A surface that mixes prolines and other small nonpolar side chains with long, charged arginines and glutamates sets a binder two chemical tasks. It has to cover exposed hydrocarbon, and it has to leave every nearby charge with either a partner or access to water. The site considered here is such a surface, on the transcription negative regulator ChrR from a Candidatus Rokubacteria bacterium, and the binder is a 122-residue nanobody. All structures and binding effects below are computed predictions, not experimental measurements.

The target sequence, which may be one domain of the protein: MATPPVSIFVEAEKVPWVERRPGVFWKTLWEDADGRHKAVLMRYDKGAVIPRHRHVGDEQIWVLEGAVGDDAGVCTAGNYARRPPGCVHTVTSPSGALVLAVISGPTEPV

The starting nanobody: QVQLQESGGGLVQAGGSLRLSCAASGSIAGAALVGWYRQAPGKEREFVATILRDGLILYADSVKGRFTISRDNAKNTVYLQMNSLKPEDTAVYYCAVDLGVDIDGDYGVSYWGQGTQVTVSS

Predicted complex (target, then binder):
């Protein structure tokens, strides 16, 4: 006997930051049972860099504060960017950033 | 699995120079990022300089022209040459390495050193 799922509410301020790379922190707000789909807050310290990588999955981001960029452009606060499968880039944040990311699948180093 | 140990910090007068070293206990030759960060008392840790695997070198604006990052892969060592030091460079300096390997489905593996104190007196 199954009941319908209900809304999931998360108090982000109670989720701890985990440093995934030098100067890049995650709070996982939600992930599915096998970890394939995630919603995370990402915080970039000033000067943080995510080294060159390829997206195997899909990533959608909304910048909440500051900006993140790559050689194709810069996404500033209030704006959206999508990293489709196959995208290769180095991500930088000279000013720092706070970003909401919805992630479907992994990245790989190149 | 990789341990990092900084050395070369100390007390120096303004205008002076120091060279920091970061010795790694394992190979860093393929690391996606090696870098230096610093933290002054009561302040957030801040970026100083990095070398990326593709050879790109980045510096914080506050240190450009005065600091030089380099690496010696044979010695598994990263260096920071600091010239024209200023009192505002006073901080604990940390070495960081991001190996950029996928372990158990995670994006990368990163390590930090314990830090070395740099104090610049006027």
């Amino acid at each position: 006997m199954a009941t319908p799922p209900v809304s999931i509410f998360v108090e982000a301020e109670k989720v701890p930051w985990v440093e995934r790379r030098p100067g890049v922190f995650w709070k996982t707000l939600w992930e599915d049972a096998d970890g394939r789909h995630k919603a995370v807050l990402m915080r970039y310290d000033k000067g943080a860099v995510i080294p060159r990588h390829r997206h195997v999955g899909d990533e959608q981001i909304w910048v909440l504060e500051g900006a993140v960029g790559d050689d194709a452009g810069v996404c500033t606060a209030g704006n959206y960017a999508r990293r489709p499968p196959g995208c290769v880039h180095t991500v930088t944040s000279p000013s720092g950033a706070l970003v909401l990311a919805v992630i479907s699948g992994p990245t790989e180093p190149v | 699995q990789v341990q990092l140990q900084e050395s070369g910090g100390g007390l120096v007068q303004a205008g002076g120079s120091l060279r920091l070293s970061c010795a790694a206990s394992g190979s860093i030759a393929g690391a996606a990022l090696v870098g230096w960060y610093r933290q002054a008392p009561g302040k957030e840790r801040e970026f100083v300089a990095t070398i990326l695997r593709d050879g790109l070198i980045l510096y914080a604006d506050s240190v450009k022209g005065r600091f030089t990052i380099s690496r010696d892969n044979a010695k598994n060592t990263v260096y920071l040459q600091m010239n024209s030091l200023k009192p505002e460079d006073t901080a604990v300096y940390y070495c960081a390495v991001d190996l950029g390997v996928d372990i158990d489905g995670d994006y990368g593996v990163s390590y930090w050193g314990q830090g070395t104190q740099v104090t610049v007196s006027s």

Numbering runs sequentially along each chain and follows no antibody scheme. At the start, binder Y37, A96, D98, S110 and W112 gather around target P22. Binder A32 and L33 rest on target P51, and binder L52 on target V49. Salt bridges join binder D98 to target R21 and binder R45 to target E19. Each variant is built from and compared with the reference, meaning the best design so far, initially this one.

The first variant combines Y107M and S110E in CDR3, where the tyrosine lies against target W26 and the serine against target P22. It is predicted to associate less readily than the reference and is dropped. No reliable bound arrangement emerges. Losing an aromatic contact or placing a charge against a proline ring could each be responsible.

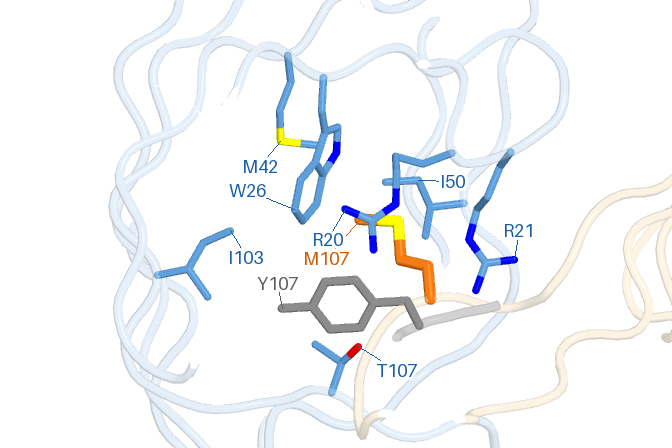
Y107M near target R20, R21 and W26, with the old side chain in gray, the new one in orange and target residues in blue. The close-ups each come from a single predicted structure, whose polar contacts are dashed; some don't hold up in repeat predictions, and the text doesn't count them.

A32L enlarges a CDR1 alanine that sits on target P51. In the prediction the edit seems to help, and this variant becomes the reference. The leucine keeps target P51 and also reaches target P109, while binder L58 gains contact with target V49 and binder S110 with target R21. A longer nonpolar side chain probably covers proline surface that a methyl group cannot reach.

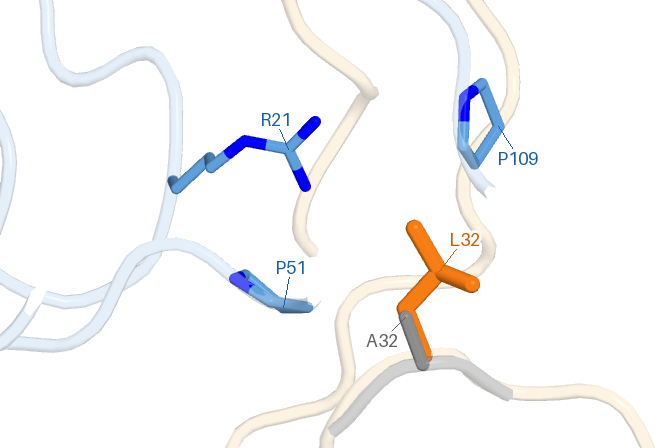
A32L beside target R21, P51 and P109.

D98W replaces the CDR3 aspartate that lies against target R21 and P22 and pairs with the arginine's charge. Predicted binding is far worse than that of the reference, so the aspartate stays. The variant cannot be placed on the target with confidence. Tryptophan both removes the charge and adds considerable bulk, and either may be costly here.

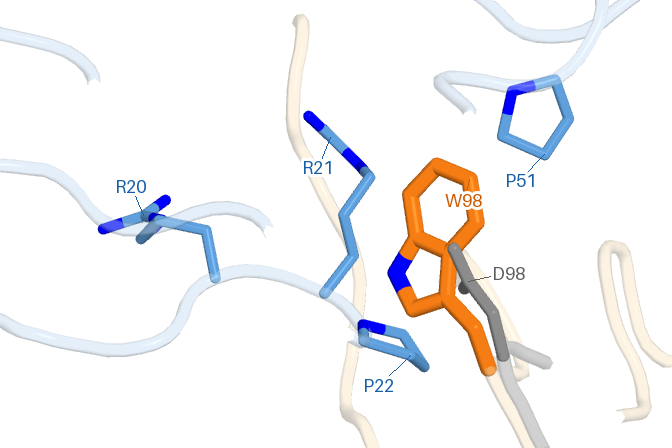
D98W with target R20, R21, P22 and P51.

T50R alters a CDR2 threonine that only grazes target V49. This variant is predicted to associate much less readily than the reference and is set aside. It has no dependable pose to inspect, but a long, charged side chain plausibly fits poorly beside a nonpolar valine.

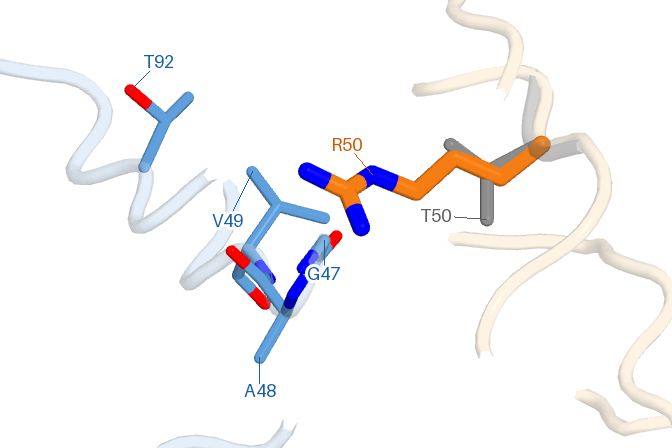
T50R, laid onto the earlier design's pose, near target G47, A48, V49 and T92.

S110I changes the CDR3 serine that touches target R21 and P22. The edit seems to improve modelled binding and is carried forward. Isoleucine spans target R20, R21 and P22, and binder V101 picks up target P109, although packing is lost between binder D98 and target R21 and between binder W112 and target E19. Arginine has a hydrocarbon stem beneath its charged tip, so this stretch probably offers more nonpolar surface than its sequence suggests.

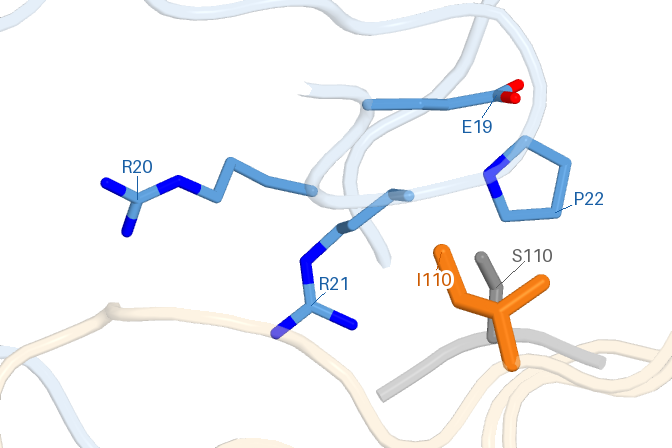
S110I alongside target E19, R20, R21 and P22.

The next variant carries R53T, L58I and I103M. Binder R53 hydrogen-bonds to the backbone of target V110, binder L58 leans on target V49, and binder I103 meets target P106. Computed binding is far worse than that of the reference, and none of the edits is kept. No trustworthy complex results. Two of the edits look conservative, but all three disturb existing contacts, and their effects cannot be separated.

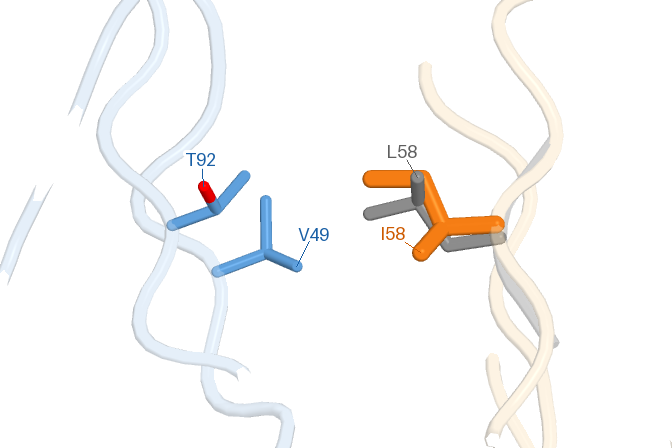
L58I next to target V49 and T92.

I57T, D104N and G105P come together. Binder I57 has no lasting target contact, binder D104 brushes target P106, and the backbone of binder G105 hydrogen-bonds to target R20. The variant is expected to associate less readily than the reference and is discarded. Neither the threonine nor the asparagine engages the target steadily, and the proline only skims target R20. Binder V101 loses target P109, and binder G108 loses its backbone bond to target R20. Proline lacks an amide hydrogen and restricts the backbone, so it may reshape the loop, though it is not tested alone.

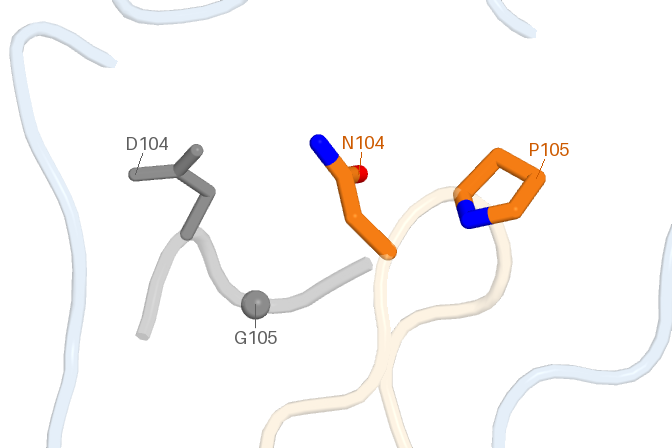
G105P and D104N, with the old binder laid onto the new pose and no target residue close enough to draw.

D54Y puts an aromatic ring in CDR2, where the aspartate lightly touches target R52 and T90. The edit seems to hurt predicted binding badly, and the reference stands. The bound position becomes uncertain. So light a contact explains little, although the ring may be too large, or the aspartate may supply a useful attraction to the arginine.

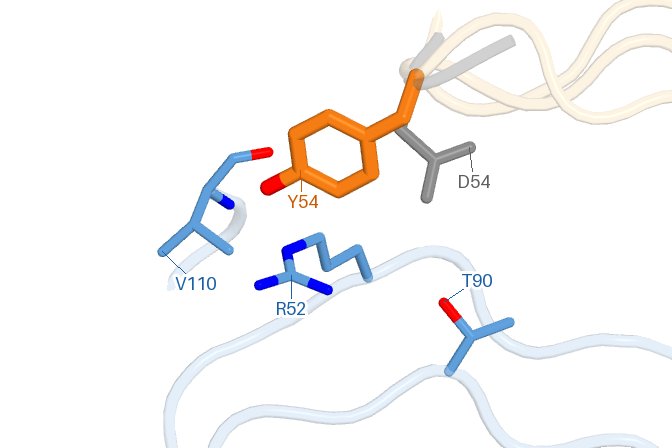
D54Y, laid onto the earlier design's pose, near target R52, T90 and V110.

V34A, G100T and G105S form the next variant. Binder V34 in CDR1 has no steady partner on the target, binder G100 grazes target R21, and binder G105 makes its backbone bond to target R20. Predicted binding is better than that of the reference, and all three edits are adopted. The new serine hydrogen-bonds to target R21 through its backbone, bonds to both backbone and side chain of target T107, and rests on target P109, which binder V101 releases. The threonine just reaches target R21 and P109, and the alanine makes no steady contact. These contacts point to the serine without isolating it.

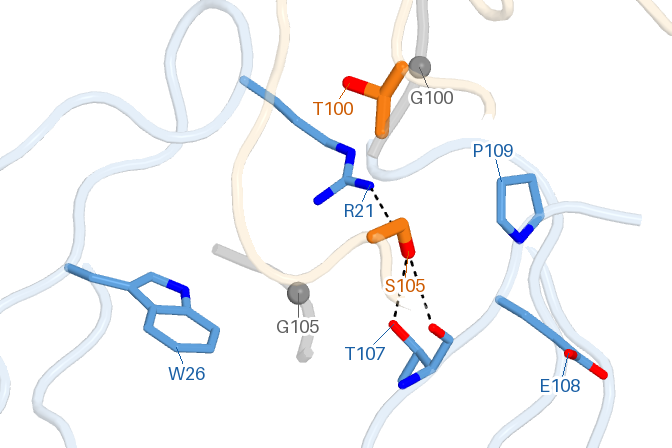
G105S and G100T among target R21, W26, T107, E108 and P109.

G108V adds a side chain to a CDR3 glycine whose backbone hydrogen-bonds to that of target R20. The variant is predicted to associate far less readily than the reference, so glycine remains. Valine lies against target R20, but the backbone bond disappears, as does the packing of binder Y107 on that arginine. Branching close to the main chain may disfavor the conformation that this bond needs.

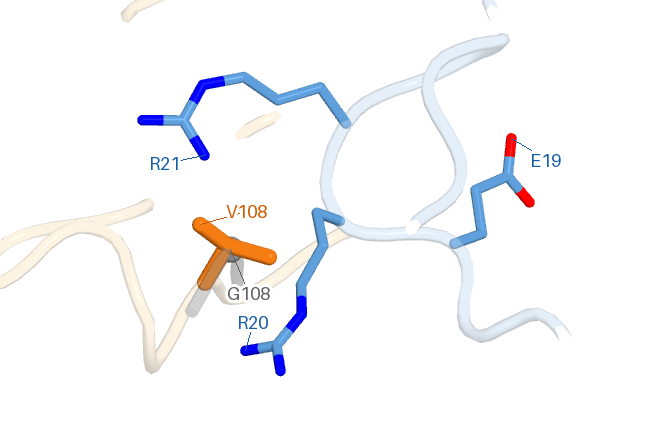
G108V beside target E19, R20 and R21.

L32M exchanges the CDR1 leucine that bridges target P51 and P109. The edit seems to do essentially nothing to predicted binding, and leucine is retained. Methionine covers the same prolines, while binder D98 gains contact with target P22 and binder Y107 loses target R20. Nonpolar reach appears to matter more here than exact shape.

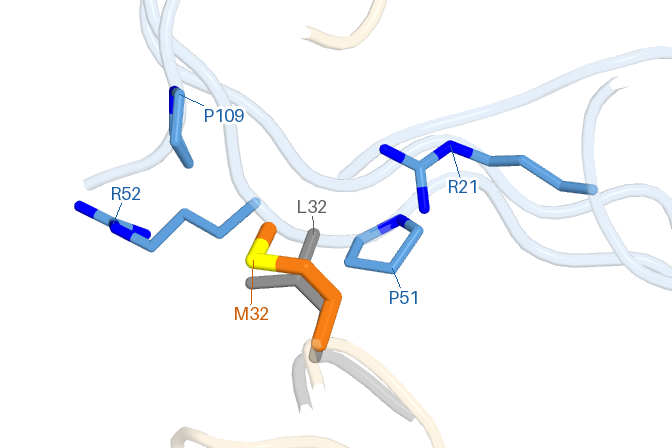
L32M with target R21, P51, R52 and P109.

A34V and S105G restore two starting residues, and I110D accompanies them. Binder A34 has no steady contact, binder S105 engages target R21, T107 and P109, and binder I110 covers target R20 through P22. Modelled binding is far worse than that of the reference, which stays unchanged. No convincing pose is found. As in the S110E variant, an acid occupies binder position 110 and may be costly to shield from water, but losing the serine's bonds could matter too.

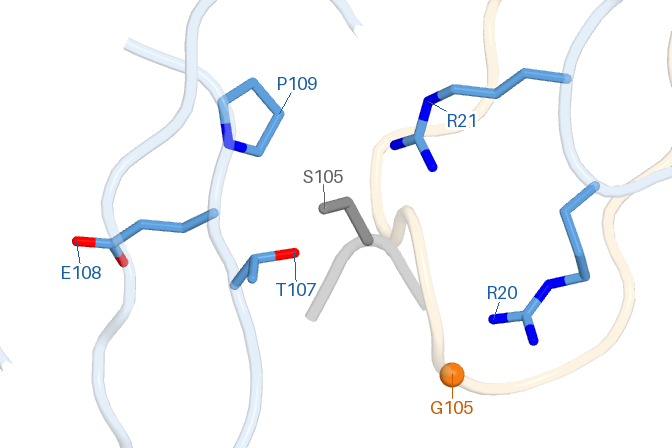
S105G, laid onto the earlier design's pose, near target R20, R21, T107 and P109.

L99Y and D104N both lie in CDR3, where the leucine makes no persistent target contact and the aspartate brushes target P106 and T107. The variant is predicted to associate more readily than the reference and takes its place. The tyrosine still lacks a steady partner. The asparagine, however, hydrogen-bonds to target E59 and the backbone of target G105, bonds through its own backbone to target K38, and rests against target I103. Binder T50, D98 and V101 gain contacts with target V49, P22 and P109 respectively, while binder R53, I103 and Y107 lose their hold on target V110, E108 and R20.

A neutral amide can donate a hydrogen bond to a glutamate that aspartate would repel, which is a plausible explanation. Yet D104N also belongs to the poorer variant containing G105P, so any benefit probably depends on the surrounding loop, and L99Y may contribute.

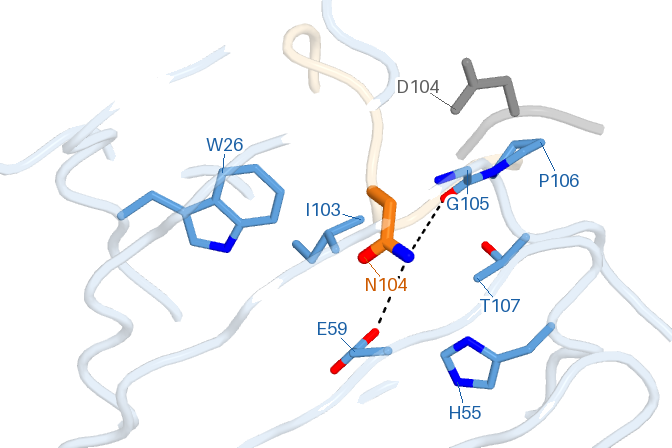
D104N, with the old binder laid onto the new pose, among target H55, E59, I103, G105 and T107.

Y107G and I110S shrink two binder side chains, a tyrosine that now only skims target R20 and the isoleucine covering target R20 through P22. Together they seem to leave predicted binding about the same, and neither is adopted. Glycine makes no steady contact, and serine touches the same stretch only lightly. Binder A96 gains target P22, and binder N104 loses its bond to target E59. Given the earlier gain from S110I, either isoleucine matters less in this version of the loop or removing the tyrosine offsets its loss.

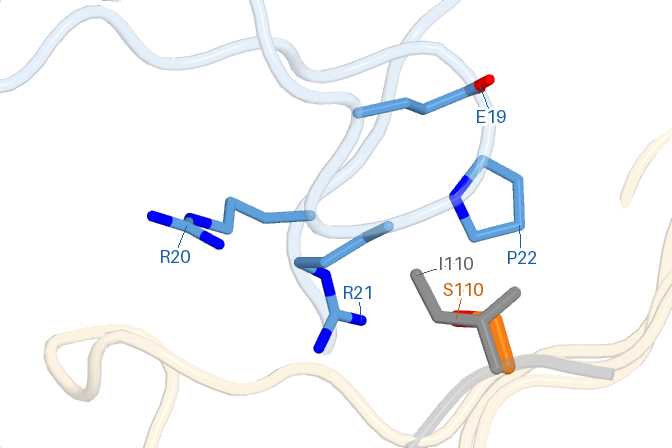
I110S alongside target E19, R20, R21 and P22.

A34V, T100S and S105G follow. Binder A34 still has no steady contact, binder T100 grazes target R20 and R21, and binder S105 now only brushes target R20, W26 and K38. Predicted binding is worse than that of the reference, so the edits are dropped. The valine and the new serine change little locally, and glycine regains its backbone bond to target R20, which binder Y107 also contacts. Binder N104 meets target T107 but loses its bonds to target E59 and G105, and binder T50 loses target V49. The replaced residues may therefore help indirectly, by positioning the asparagine.

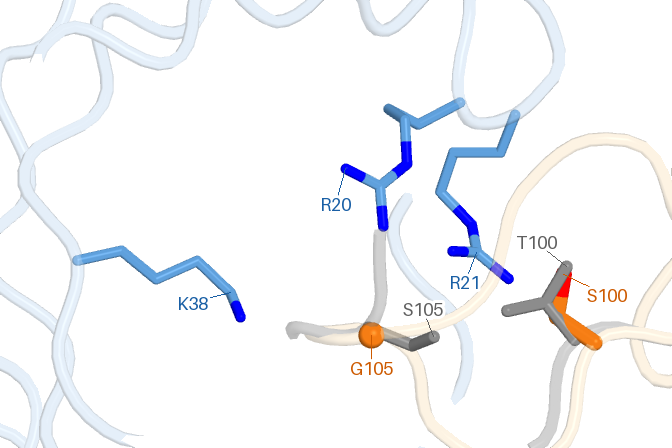
T100S and S105G near target R20, R21 and K38.

L56Y enlarges a CDR2 leucine in slight contact with target T90. The variant is expected to associate less readily than the reference and is not kept. Tyrosine just reaches target T92, binder L33 gains target V49, and binder N104 loses its bond to target E59. A small shift of the whole binder is possible, but the local contacts do not explain the result.

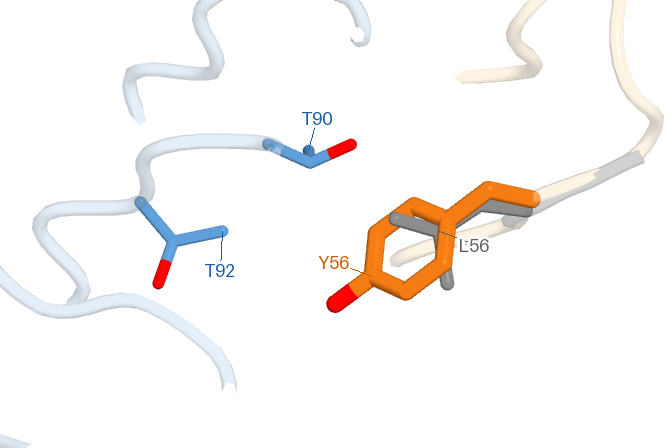
L56Y next to target T90 and T92.

G108Y replaces the binder glycine that, in the present reference, only grazes target R20. The edit seems to make little difference to computed binding, and glycine is kept. Tyrosine lies against target V18 and R20, and a backbone bond to that arginine passes from binder D106 to binder S105. Size alone is thus unlikely to explain the G108V result. Tyrosine does not branch so near the main chain, and this reference already lacks the backbone bond lost with valine.

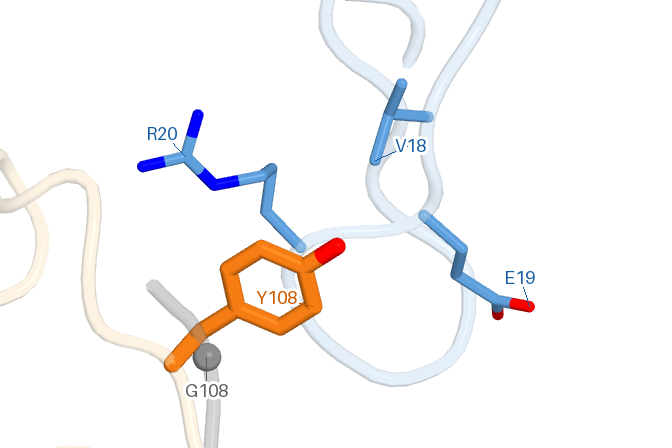
G108Y beside target V18, E19 and R20.

The best design overall is the reference established by L99Y and D104N, which also carries A32L, V34A, G100T, G105S and S110I. It is predicted to bind far better than the starting nanobody, and its interface is modelled with confidence.

Its sequence: QVQLQESGGGLVQAGGSLRLSCAASGSIAGALLAGWYRQAPGKEREFVATILRDGLILYADSVKGRFTISRDNAKNTVYLQMNSLKPEDTAVYYCAVDYTVDINSDYGVIYWGQGTQVTVSS

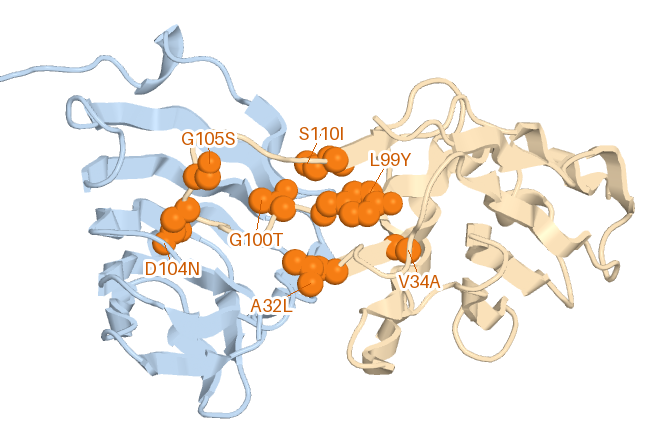
The whole final complex, with the target in pale blue, the binder in pale orange and side chains that differ from the start as orange spheres.

For this target, the predictions favor nonpolar cover over the exposed prolines and valine. Leucine or methionine at binder position 32 spans target P51 and P109, and binder T50, L52 and L58 surround target V49. Binder Y37, I110 and W112 enclose target P22, although serine at binder position 110 is tolerated alongside Y107G. In CDR3, binder I103 nestles among target R21, I50, H53 and T107.

Around these patches, the predictions favor matched polar partners: binder D98 with target R21, binder R45 with target E19, binder D106 with target K38, and binder D102 with target T107. They also favor a neutral amide at binder position 104 facing target E59, in the company of binder A34, Y99, T100 and S105, though the evidence for these residues comes only from grouped edits.

The predictions argue against tryptophan at binder position 98, arginine at 50, tyrosine at 54 or 56 and valine at 108. Less certainly, because other edits accompany them, they disfavor an acid at binder position 110 and proline at 105. Even where a residue scarcely meets the target, a larger replacement can carry a heavy predicted cost.